# Fitting a minibinder to a nematode DUF148 protein

The surface this binder covered was mostly helical, a stretch of leucine, isoleucine and phenylalanine side chains interspersed with lysines and arginines. It belonged to a DUF148 domain-containing protein from Strongyloidoidea. All the structures and binding effects described here were predicted by computer, and none was measured in a laboratory.

Target sequence: MKFIVLFTIPILILSLPSEHRYSTNNLEEIKYNIEQILSNSKYLTPNQVDRKIENLINSSGDVNRRDELLIWYKNLKDKKAHRKELLKTTIMNMSQEARTFIFRIILIQQNERLSPIEKEIRLRKVSDLMSNEVRNEIAQNLLSHDHLQKFLPLNQS

Starting minibinder, 78 residues: MKLSAEELVKEILENPDYVKYGNPDAENYSEAQKELIQEIYDELEKKVDSLSPEQILLLNIIFLDGGGDFSAEKLKKI

Folding the sequences together gives this model.
């Protein structure tokens, strides 16, 4: 799988569901909106993020759905926290050159002022600078953690 | 005037909320504050090759972990 394909998938998901903000929308639209808040939350405190998400859940209508969404949100937070800890451990086990490329990728991915196309172009340039040895090192360290792969793009070439 | 790579790292270490957290007023950031954060991202991307191995590891942890519990002393234990 090429970097370009991996980089565009999250962008497409973000674009499509946000165009359908209906008051009668179902559980999946609410979950999508919560994931959008989480993706754009790096300048917010954890309490501010939780407050925004609780407000969204409480405004979703049905009381029974509120409880289901709160459990789902707790599980999502636990999964994301676990993924970040695994990623940090994995980075500590890599060479300095691999760590430097990972930092370049993080700076691009987390930069909220870059459009999806600008991110794709910059990430492709970073990928072109990596040697196959470094690509293989990153891929091998991330393959043992299937859920980490969507945080960092993997290169098959 | 642009900051040097050393000045950028120092600024992030002293104010990790610029990159991981907002302060309590994050939703009210001025346009100037938003521009400063963007300049930090842009300058770090340009200056990555001038950062030391310790700085790269620390910045990876700060950017991934959502802030401020890590210091150079904690990194030496790793």
């Amino acid at each position: 799988m090429k970097f370009i394909v991996l980089f565009t998938i999250p962008i497409l998901i973000l674009s499509l569901p946000s165009e359908h903000r209906y008051s009668t929308n179902n559980l999946e639209e609410i979950k999508y909106n919560i994931e959008q808040i989480l993706s754009n939350s790096k300048y917010l405190t954890p309490n501010q993020v939780d407050r925004k998400i609780e407000n969204l859940i409480n405004s979703s209508g049905d009381v029974n759905r509120r409880d289901e969404l709160l459990i789902w949100y707790k599980n999502l937070k636990d999964k994301k926290a676990h993924r970040k800890e695994l990623l940090k451990t994995t980075i500590m086990n890599m060479s300095q050159e691999a760590r430097t490329f990972i930092f370049r990728i993080i700076l691009i991915q987390q930069n909220e002022r870059l459009s999806p196309i600008e991110k794709e172009i910059r990430l492709r340039k970073v990928s072109d600078l990596m040697s196959n040895e470094v690509r293989n090192e990153i891929a091998q360290n991330l393959l043992s953690h299937d859920h980490l792969q969507k945080f960092l793009p993997l290169n098959q070439s | 005037m642009k900051l040097s790579a050393e000045e950028l790292v120092k600024e992030i270490l002293e104010n990790p909320d610029y990159v991981k957290y907002g302060n309590p007023d994050a939703e009210n950031y001025s346009e100037a504050q938003k521009e400063l954060i963007q300049e930090i991202y842009d300058e770090l991307e340009k200056k990555v090759d001038s950062l030391s191995p310790e700085q790269i590891l620390l910045l990876n942890i700060i950017f991934l972990d959502g802030g401020g519990d890590f210091s150079a002393e904690k990194l030496k234990k790793i």

At the outset, the binder's second and third helices lay across target residues including Ile91, Phe103, Ile106 and Leu107, while a binder loop reached toward target Tyr43 and Pro46. A script chose the substitutions. Each mutant was built on the best design so far, called the template, and compared with it.

## N23R and L59V

Given N23R and L59V, the mutant was expected to fall short of the template in binding. In the binder's loop, Arg23 made a hydrogen bond to target Gln110, whereas asparagine had only grazed the target. In helix 3, Val59 still met target Phe103, but the pose shifted and binder Asp65 lost its salt bridge to target Lys88. The shorter valine may have seated the helix differently, though either substitution could have been responsible.

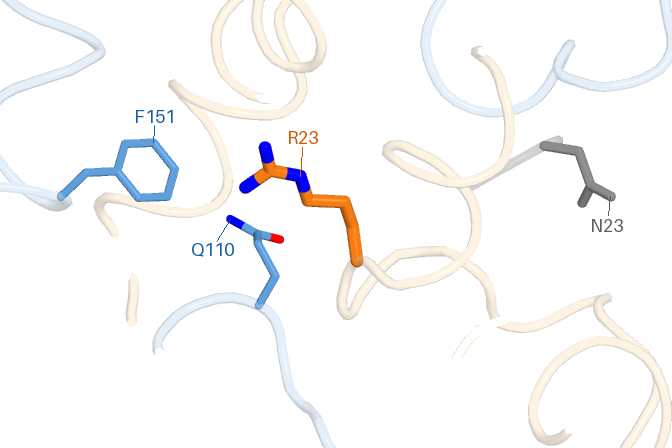
N23R near target Gln110 and Phe151, with the old binder overlaid on the new pose, the old side chain gray, the new one orange and target residues blue. These views use one predicted model apiece and draw its polar contacts as dashes; a bond that most other predictions lack is treated as absent in the text.

## G22L and I56L

With G22L and I56L, predicted binding stayed about level. In helix 3, Ile56 had rested against target Arg99, and leucine also reached target Thr100 and Phe103. Binder Leu22, in a loop, found no lasting partner. The pose moved and binder Leu57 left target Arg99, so gains and losses may have cancelled.

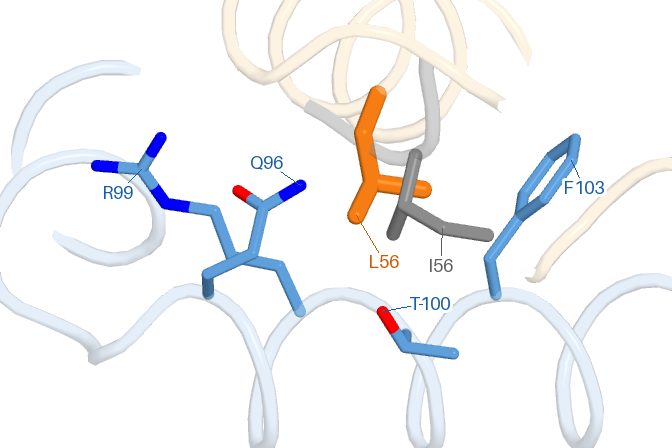
I56L beside target Gln96, Arg99, Thr100 and Phe103.

## V19W and K20W

Introducing V19W and K20W left the binder's predicted affinity essentially unchanged. Its Val19 had made no steady contact, and its Lys20 had only brushed target Lys42, Tyr43 and Gln110. Tryptophan offers a large surface to bury, but neither ring settled against the target from this loop.

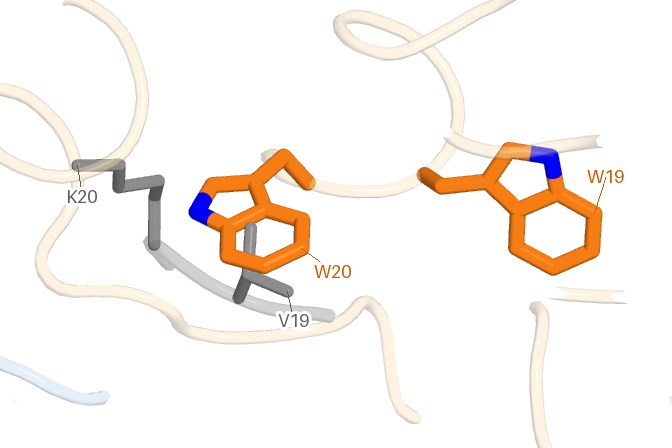
V19W and K20W, with the old binder overlaid on the new pose and no target residue close enough to draw.

## G66V and K77E

The G66V and K77E mutant was predicted to perform better against the target, and it became the template. Neither binder position, 66 in a loop or 77 in helix 4, touched the target steadily before or after. The pose shifted, however: binder Gly68 gained a backbone hydrogen bond to target Gln110, and binder Phe70 settled onto target Leu87 and Ile106. The benefit was probably indirect, perhaps from restricting a flexible loop or adding negative charge near a basic surface.

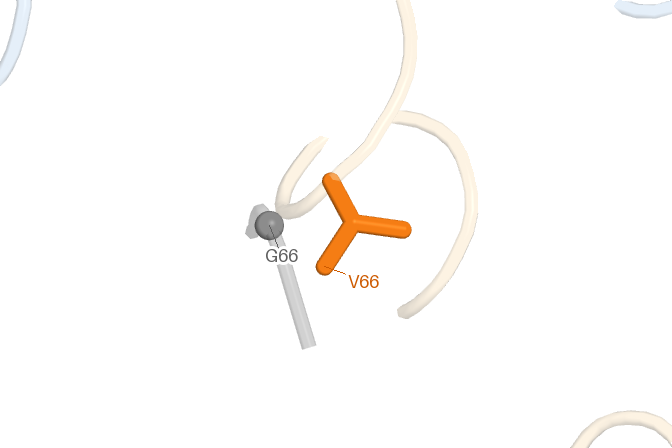
G66V, with no target residue close enough to draw.

## I61V and I78V

Carrying I61V and I78V, the mutant was expected to bind less well than the template. In helix 3, position 61 traded target Met92 for Lys88, and nearby binder Leu57 lost target Arg99. At the binder's tail, Val78 kept isoleucine's contacts with target Leu123 and Ser127 and added Ile105. Valine is a carbon smaller than isoleucine, so looser packing was a possible cause.

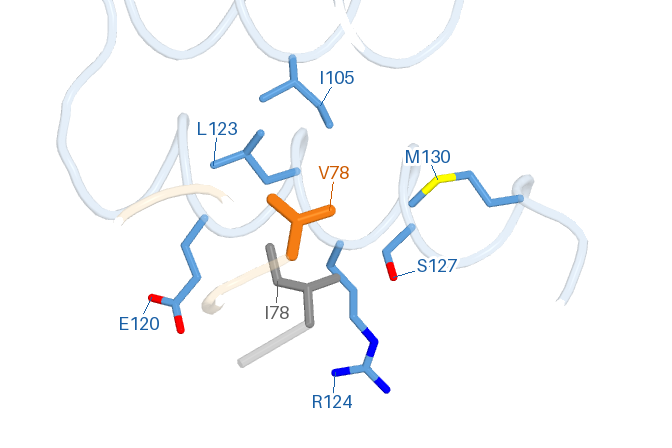
I78V among target residues including Ile105, Leu123 and Ser127.

## K20Y and L64I

Computed binding held roughly steady with K20Y and L64I. In helix 3, Ile64 kept leucine's contacts with target Leu87, Lys88 and Ile106 and added Lys84, suggesting that this site accepted either hydrophobic shape. In the binder's loop, Lys20 had leaned on target Lys42, which tyrosine only skimmed.

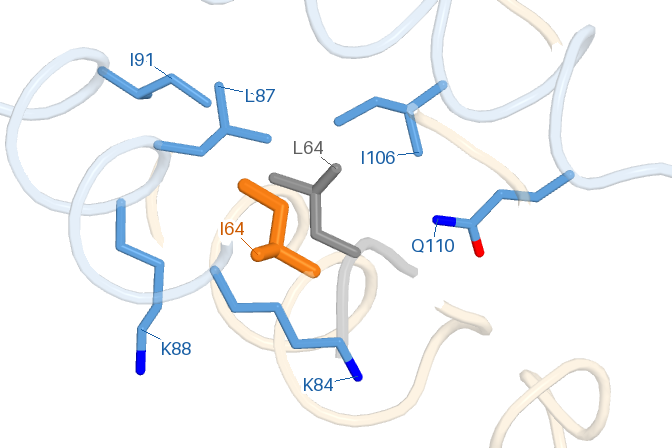
L64I among target residues including Lys84, Leu87, Lys88 and Ile106.

## Y21A and G22Q

Introducing Y21A and G22Q decreased the predicted affinity. Binder position 21 had no stable target contact with either side chain, and Gln22 gave up only glycine's faint touch on target Lys42 and Glu112. Farther along, binder Phe70 and Ser71 both let go of target Gln109. The contacts at the substituted loop positions did not explain the decline.

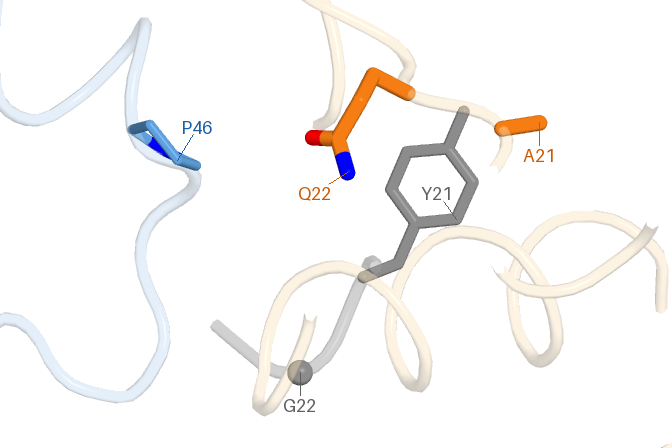
Y21A and G22Q near target Pro46, with the old binder overlaid on the new pose.

## N28Q and E45W

The N28Q and E45W mutant was modelled as performing on par with the template. In helix 2, Glu45 had formed a salt bridge with target Arg122, while tryptophan lay against target Arg104, Leu107 and Ile108. New packing may have made up for the lost charge pair. In the binder's loop, position 28 lost only a glancing contact with target Thr45.

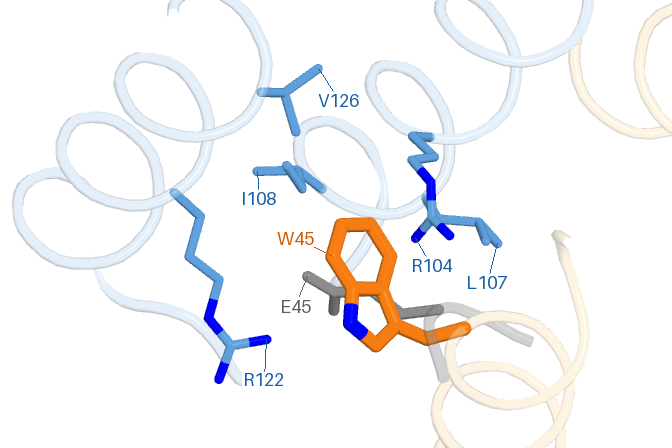
E45W beside target Arg104, Leu107, Ile108, Arg122 and Val126.

## Y21S and I61F

Given Y21S and I61F, the mutant was expected to roughly equal the template in binding. Binder Ser21, like the tyrosine before it, had no steady partner. In helix 3, Phe61 kept target Met92 and also reached Lys88, while binder Asp69 gained a salt bridge to target Lys80. There seemed to be room for a ring here, but the added contacts brought no net advantage.

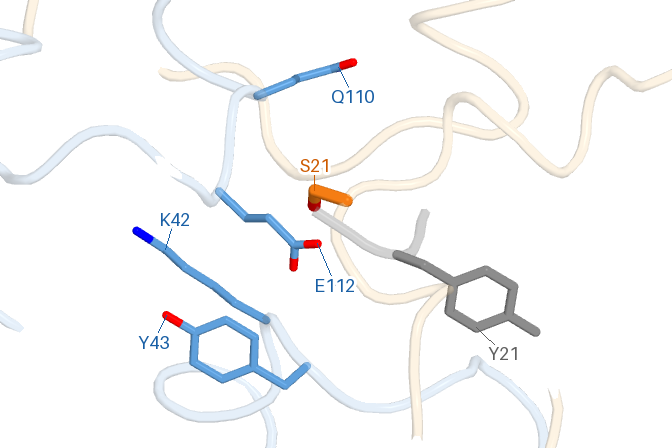
Y21S with target Lys42, Tyr43, Gln110 and Glu112.

## Y41H and L64D

With Y41H and L64D, predicted binding dropped sharply. Binder Leu64 had nestled against target Leu87, Lys88 and Ile106. In a shifted pose, aspartate kept only Leu87 of these, turning to target Phe151 and a salt bridge with Lys150. In helix 2, His41 retained target Leu107 and Gln110 but lost Asn111. Stripping water from a charged group is costly, so aspartate among hydrophobic neighbours was a likely cause, although histidine may have contributed.

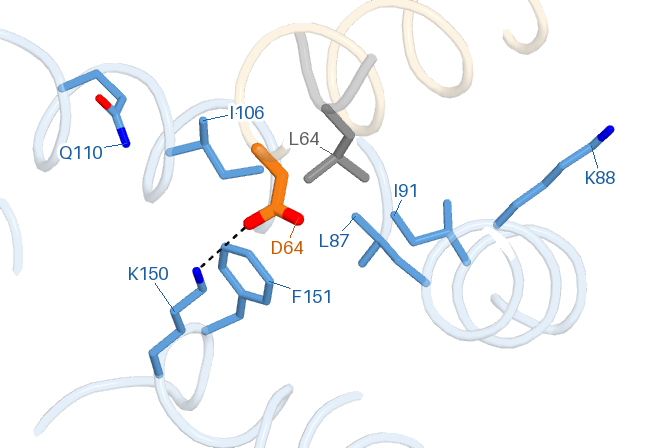
L64D among target residues including Leu87, Ile106, Lys150 and Phe151.

## P24Q and I78Y

Putting P24Q and I78Y into the binder left its computed affinity about the same. Loop position 24 stayed free of lasting target contact. At the binder's tail, tyrosine spread from target Leu123 and Ser127 onto Glu120 and Arg124, but lost the backbone hydrogen bond to Ser127, apparently an even trade.

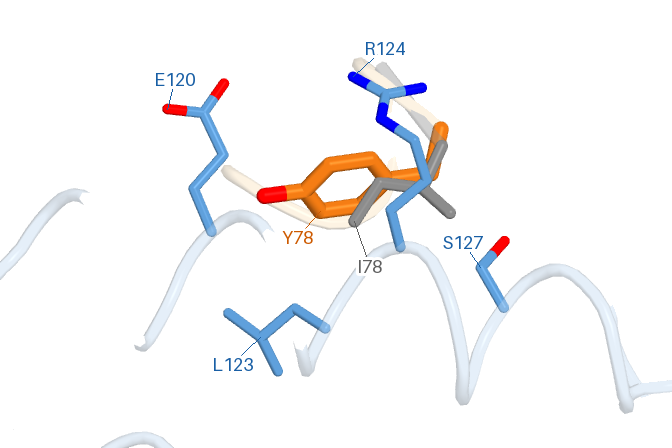
I78Y against target Glu120, Leu123, Arg124 and Ser127.

## Y29F and K74E

The Y29F and K74E mutant was predicted to outperform the template, and took its place. In helix 4, Lys74 had hardly reached target Gln109, whereas glutamate formed a salt bridge with target Arg83. In the binder's loop, Phe29 gave up tyrosine's contact with target Tyr43. The pose also shifted, bringing binder Leu51 onto target Phe103 and binder Leu57 onto target Ile91. The charge reversal plausibly suited this basic patch, but it was never tested alone.

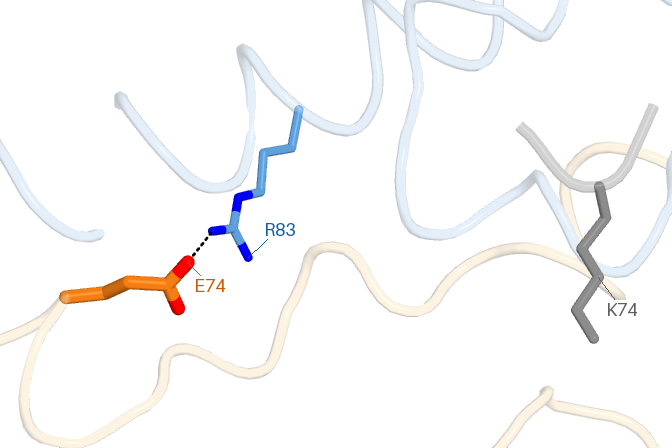
K74E and target Arg83, with the old binder overlaid on the new pose.

## D17E and E39D

Given D17E and E39D, the mutant was expected to surpass the template in binding, and both substitutions were carried forward. Binder Asp17 had lacked a steady partner, but glutamate, one carbon longer, reached from the loop to form a salt bridge with target Lys42. Binder Glu14 gained a backbone hydrogen bond to the same lysine. Position 39 in helix 2 stayed off the target, making the extra reach at 17 the likelier explanation.

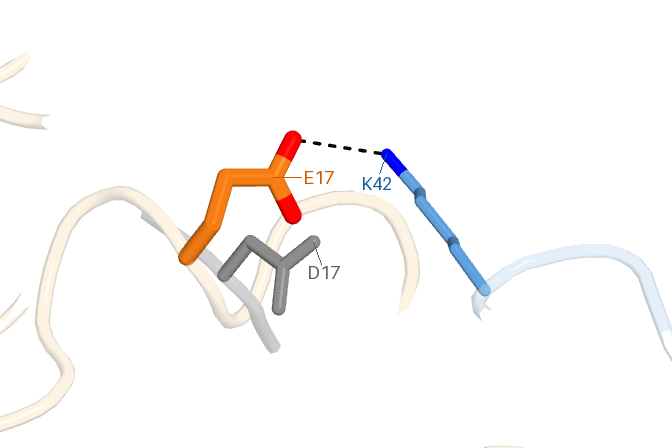
D17E beside target Lys42.

## Q38E and E74Y

Modelled binding fell with Q38E and E74Y. Binder Glu74, by now paired with target Lys84, lost its salt bridge as tyrosine moved onto target Ile105 and Leu123. In helix 2, Glu38 only grazed target Arg113, where glutamine had rested, so opposite charges did not guarantee a pairing. The pose shifted, and binder Glu17 parted from target Lys42. These losses seemingly outweighed new bonds from binder Asp42 to target Asn111 and Arg122.

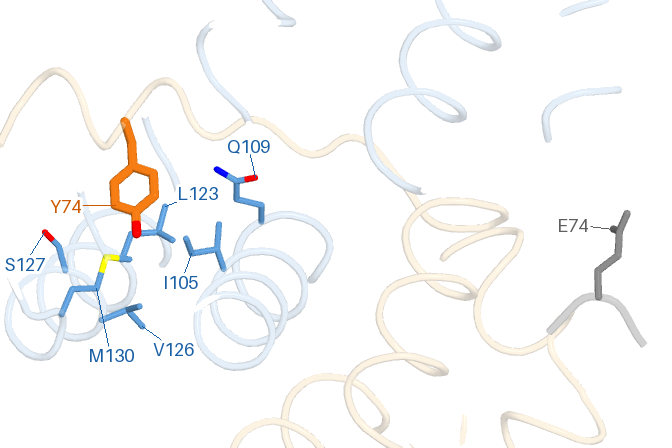
E74Y near target residues including Ile105 and Leu123, with the old binder overlaid on the new pose.

## I56Q and V66N

Introducing I56Q and V66N lowered the predicted affinity. Binder Ile56 had lain against target Arg99, and glutamine instead formed hydrogen bonds with target Gln96 and Thr100. Such bonds often gain little, because they replace bonds to water. Binder position 66 merely swapped a faint contact with target His147 for one with Gln110, though an effect on the loop's shape could not be excluded.

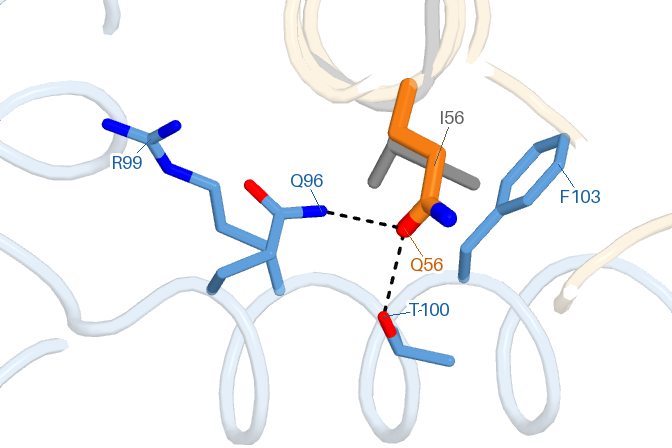
I56Q beside target Gln96, Arg99, Thr100 and Phe103.

## L57Q and D65Y

The L57Q and D65Y mutant was predicted to perform far worse than the template. In helix 3, Leu57 had covered target Ile91 and Met92, and glutamine kept only Ile91. In the following loop, Asp65 had lightly touched target Leu87, and tyrosine found no stable contact. A polar amide on a hydrophobic patch probably hurt, as might the loss of negative charge. New salt bridges from binder Glu35 and Asp39 to target Arg113 did not compensate.

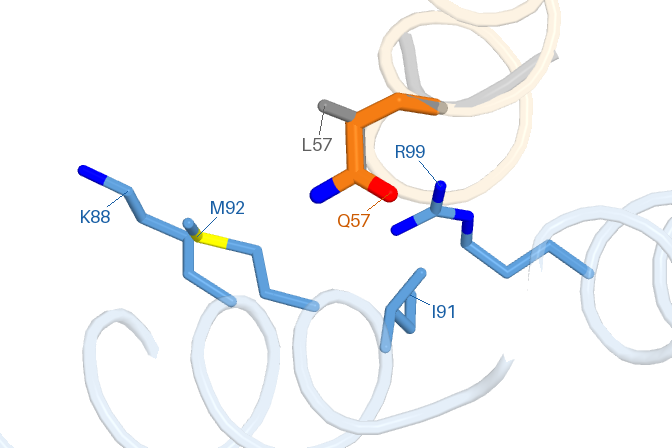
L57Q with target Lys88, Ile91, Met92 and Arg99.

## E17T and L59E

With E17T and L59E, the mutant was expected to fall far short of the template in binding. Binder Thr17 lost the salt bridge to target Lys42. Binder Leu59 had sat against target Phe103, but glutamate only brushed target Lys88, and the binder adopted a different pose. A carboxylate is a poor substitute for leucine beside an aromatic ring, though both losses may have mattered.

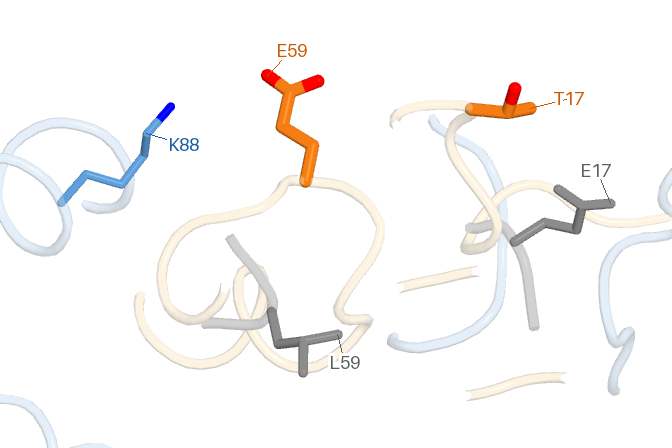
L59E and E17T with target Lys88, the old binder overlaid on the new pose.

## V48L and L59Q

Predicted binding dropped steeply with V48L and L59Q. In helix 2, Leu48 kept valine's contacts with target Phe103 and Arg104 and added Leu107. Binder Gln59 lost target Phe103, and the pose was again different. Since glutamine is neutral, this pointed to a need for hydrophobic character at 59, although crowding by the larger Leu48 remained possible.

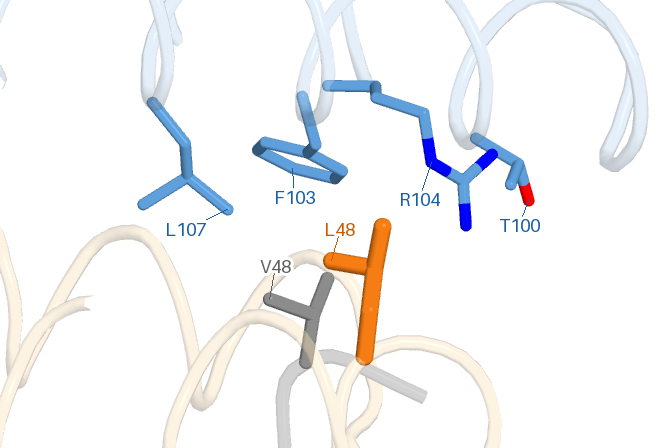
V48L beside target Thr100, Phe103, Arg104 and Leu107, with the old binder overlaid on the new pose.

## The final design

The best design was the template established by D17E and E39D, which also carried Y29F, G66V, K74E and K77E. It was predicted to bind far better than the starting binder, and its interface was modelled with confidence.

Final sequence: MKLSAEELVKEILENPEYVKYGNPDAENFSEAQKELIQDIYDELEKKVDSLSPEQILLLNIIFLDVGGDFSAEELKEI

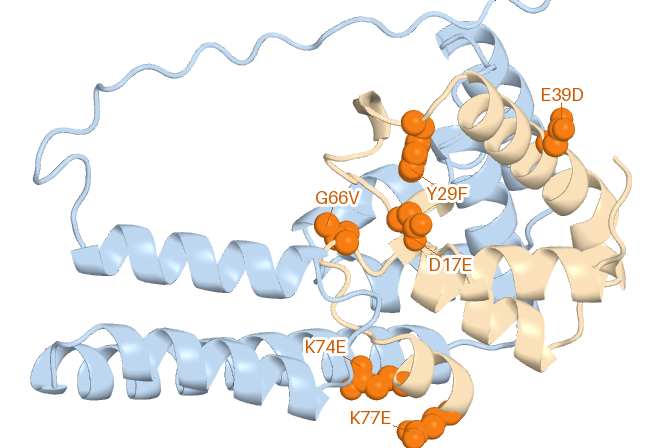
The final complex, with the target pale blue, the binder pale orange and side chains that differ from the start as orange spheres.

## What this target wants from a binder

The predictions favored a hydrophobic centre carried by helices 2 and 3. Binder Leu44, Val48, Leu59 and Phe63 gathered around target Phe103, and binder Tyr41 lay over target Leu107. Binder Leu57 covered target Ile91 and Met92, binder Leu64 met target Leu87 and Ile106, and binder Asn60 hydrogen-bonded to the backbone of target Arg99. Some hydrophobic alternatives were tolerated in the binder: leucine at 56, phenylalanine at 61 and isoleucine at 64.

Around that centre, the predictions favored acidic side chains that could reach the target's basic ones. Binder Glu17, Asp42, Glu45, Asp49, Asp69 and Glu74 paired with target Lys42, Arg113, Arg122, Arg104, Arg83 and Lys84, respectively, although tryptophan was also tolerated at 45. All the retained substitutions lay outside the hydrophobic centre.

The main thing to avoid was a polar or charged side chain at binder position 57, 59 or 64, a feature of every mutant with a large predicted loss. Mutants with glutamine at 56, valine at 59 or 61, or tyrosine at 74 also fared worse. Because substitutions came in pairs, these assignments remained inferences, but overall the predictions favored keeping the leucine-rich face of helix 3 intact and matching charges around its edge.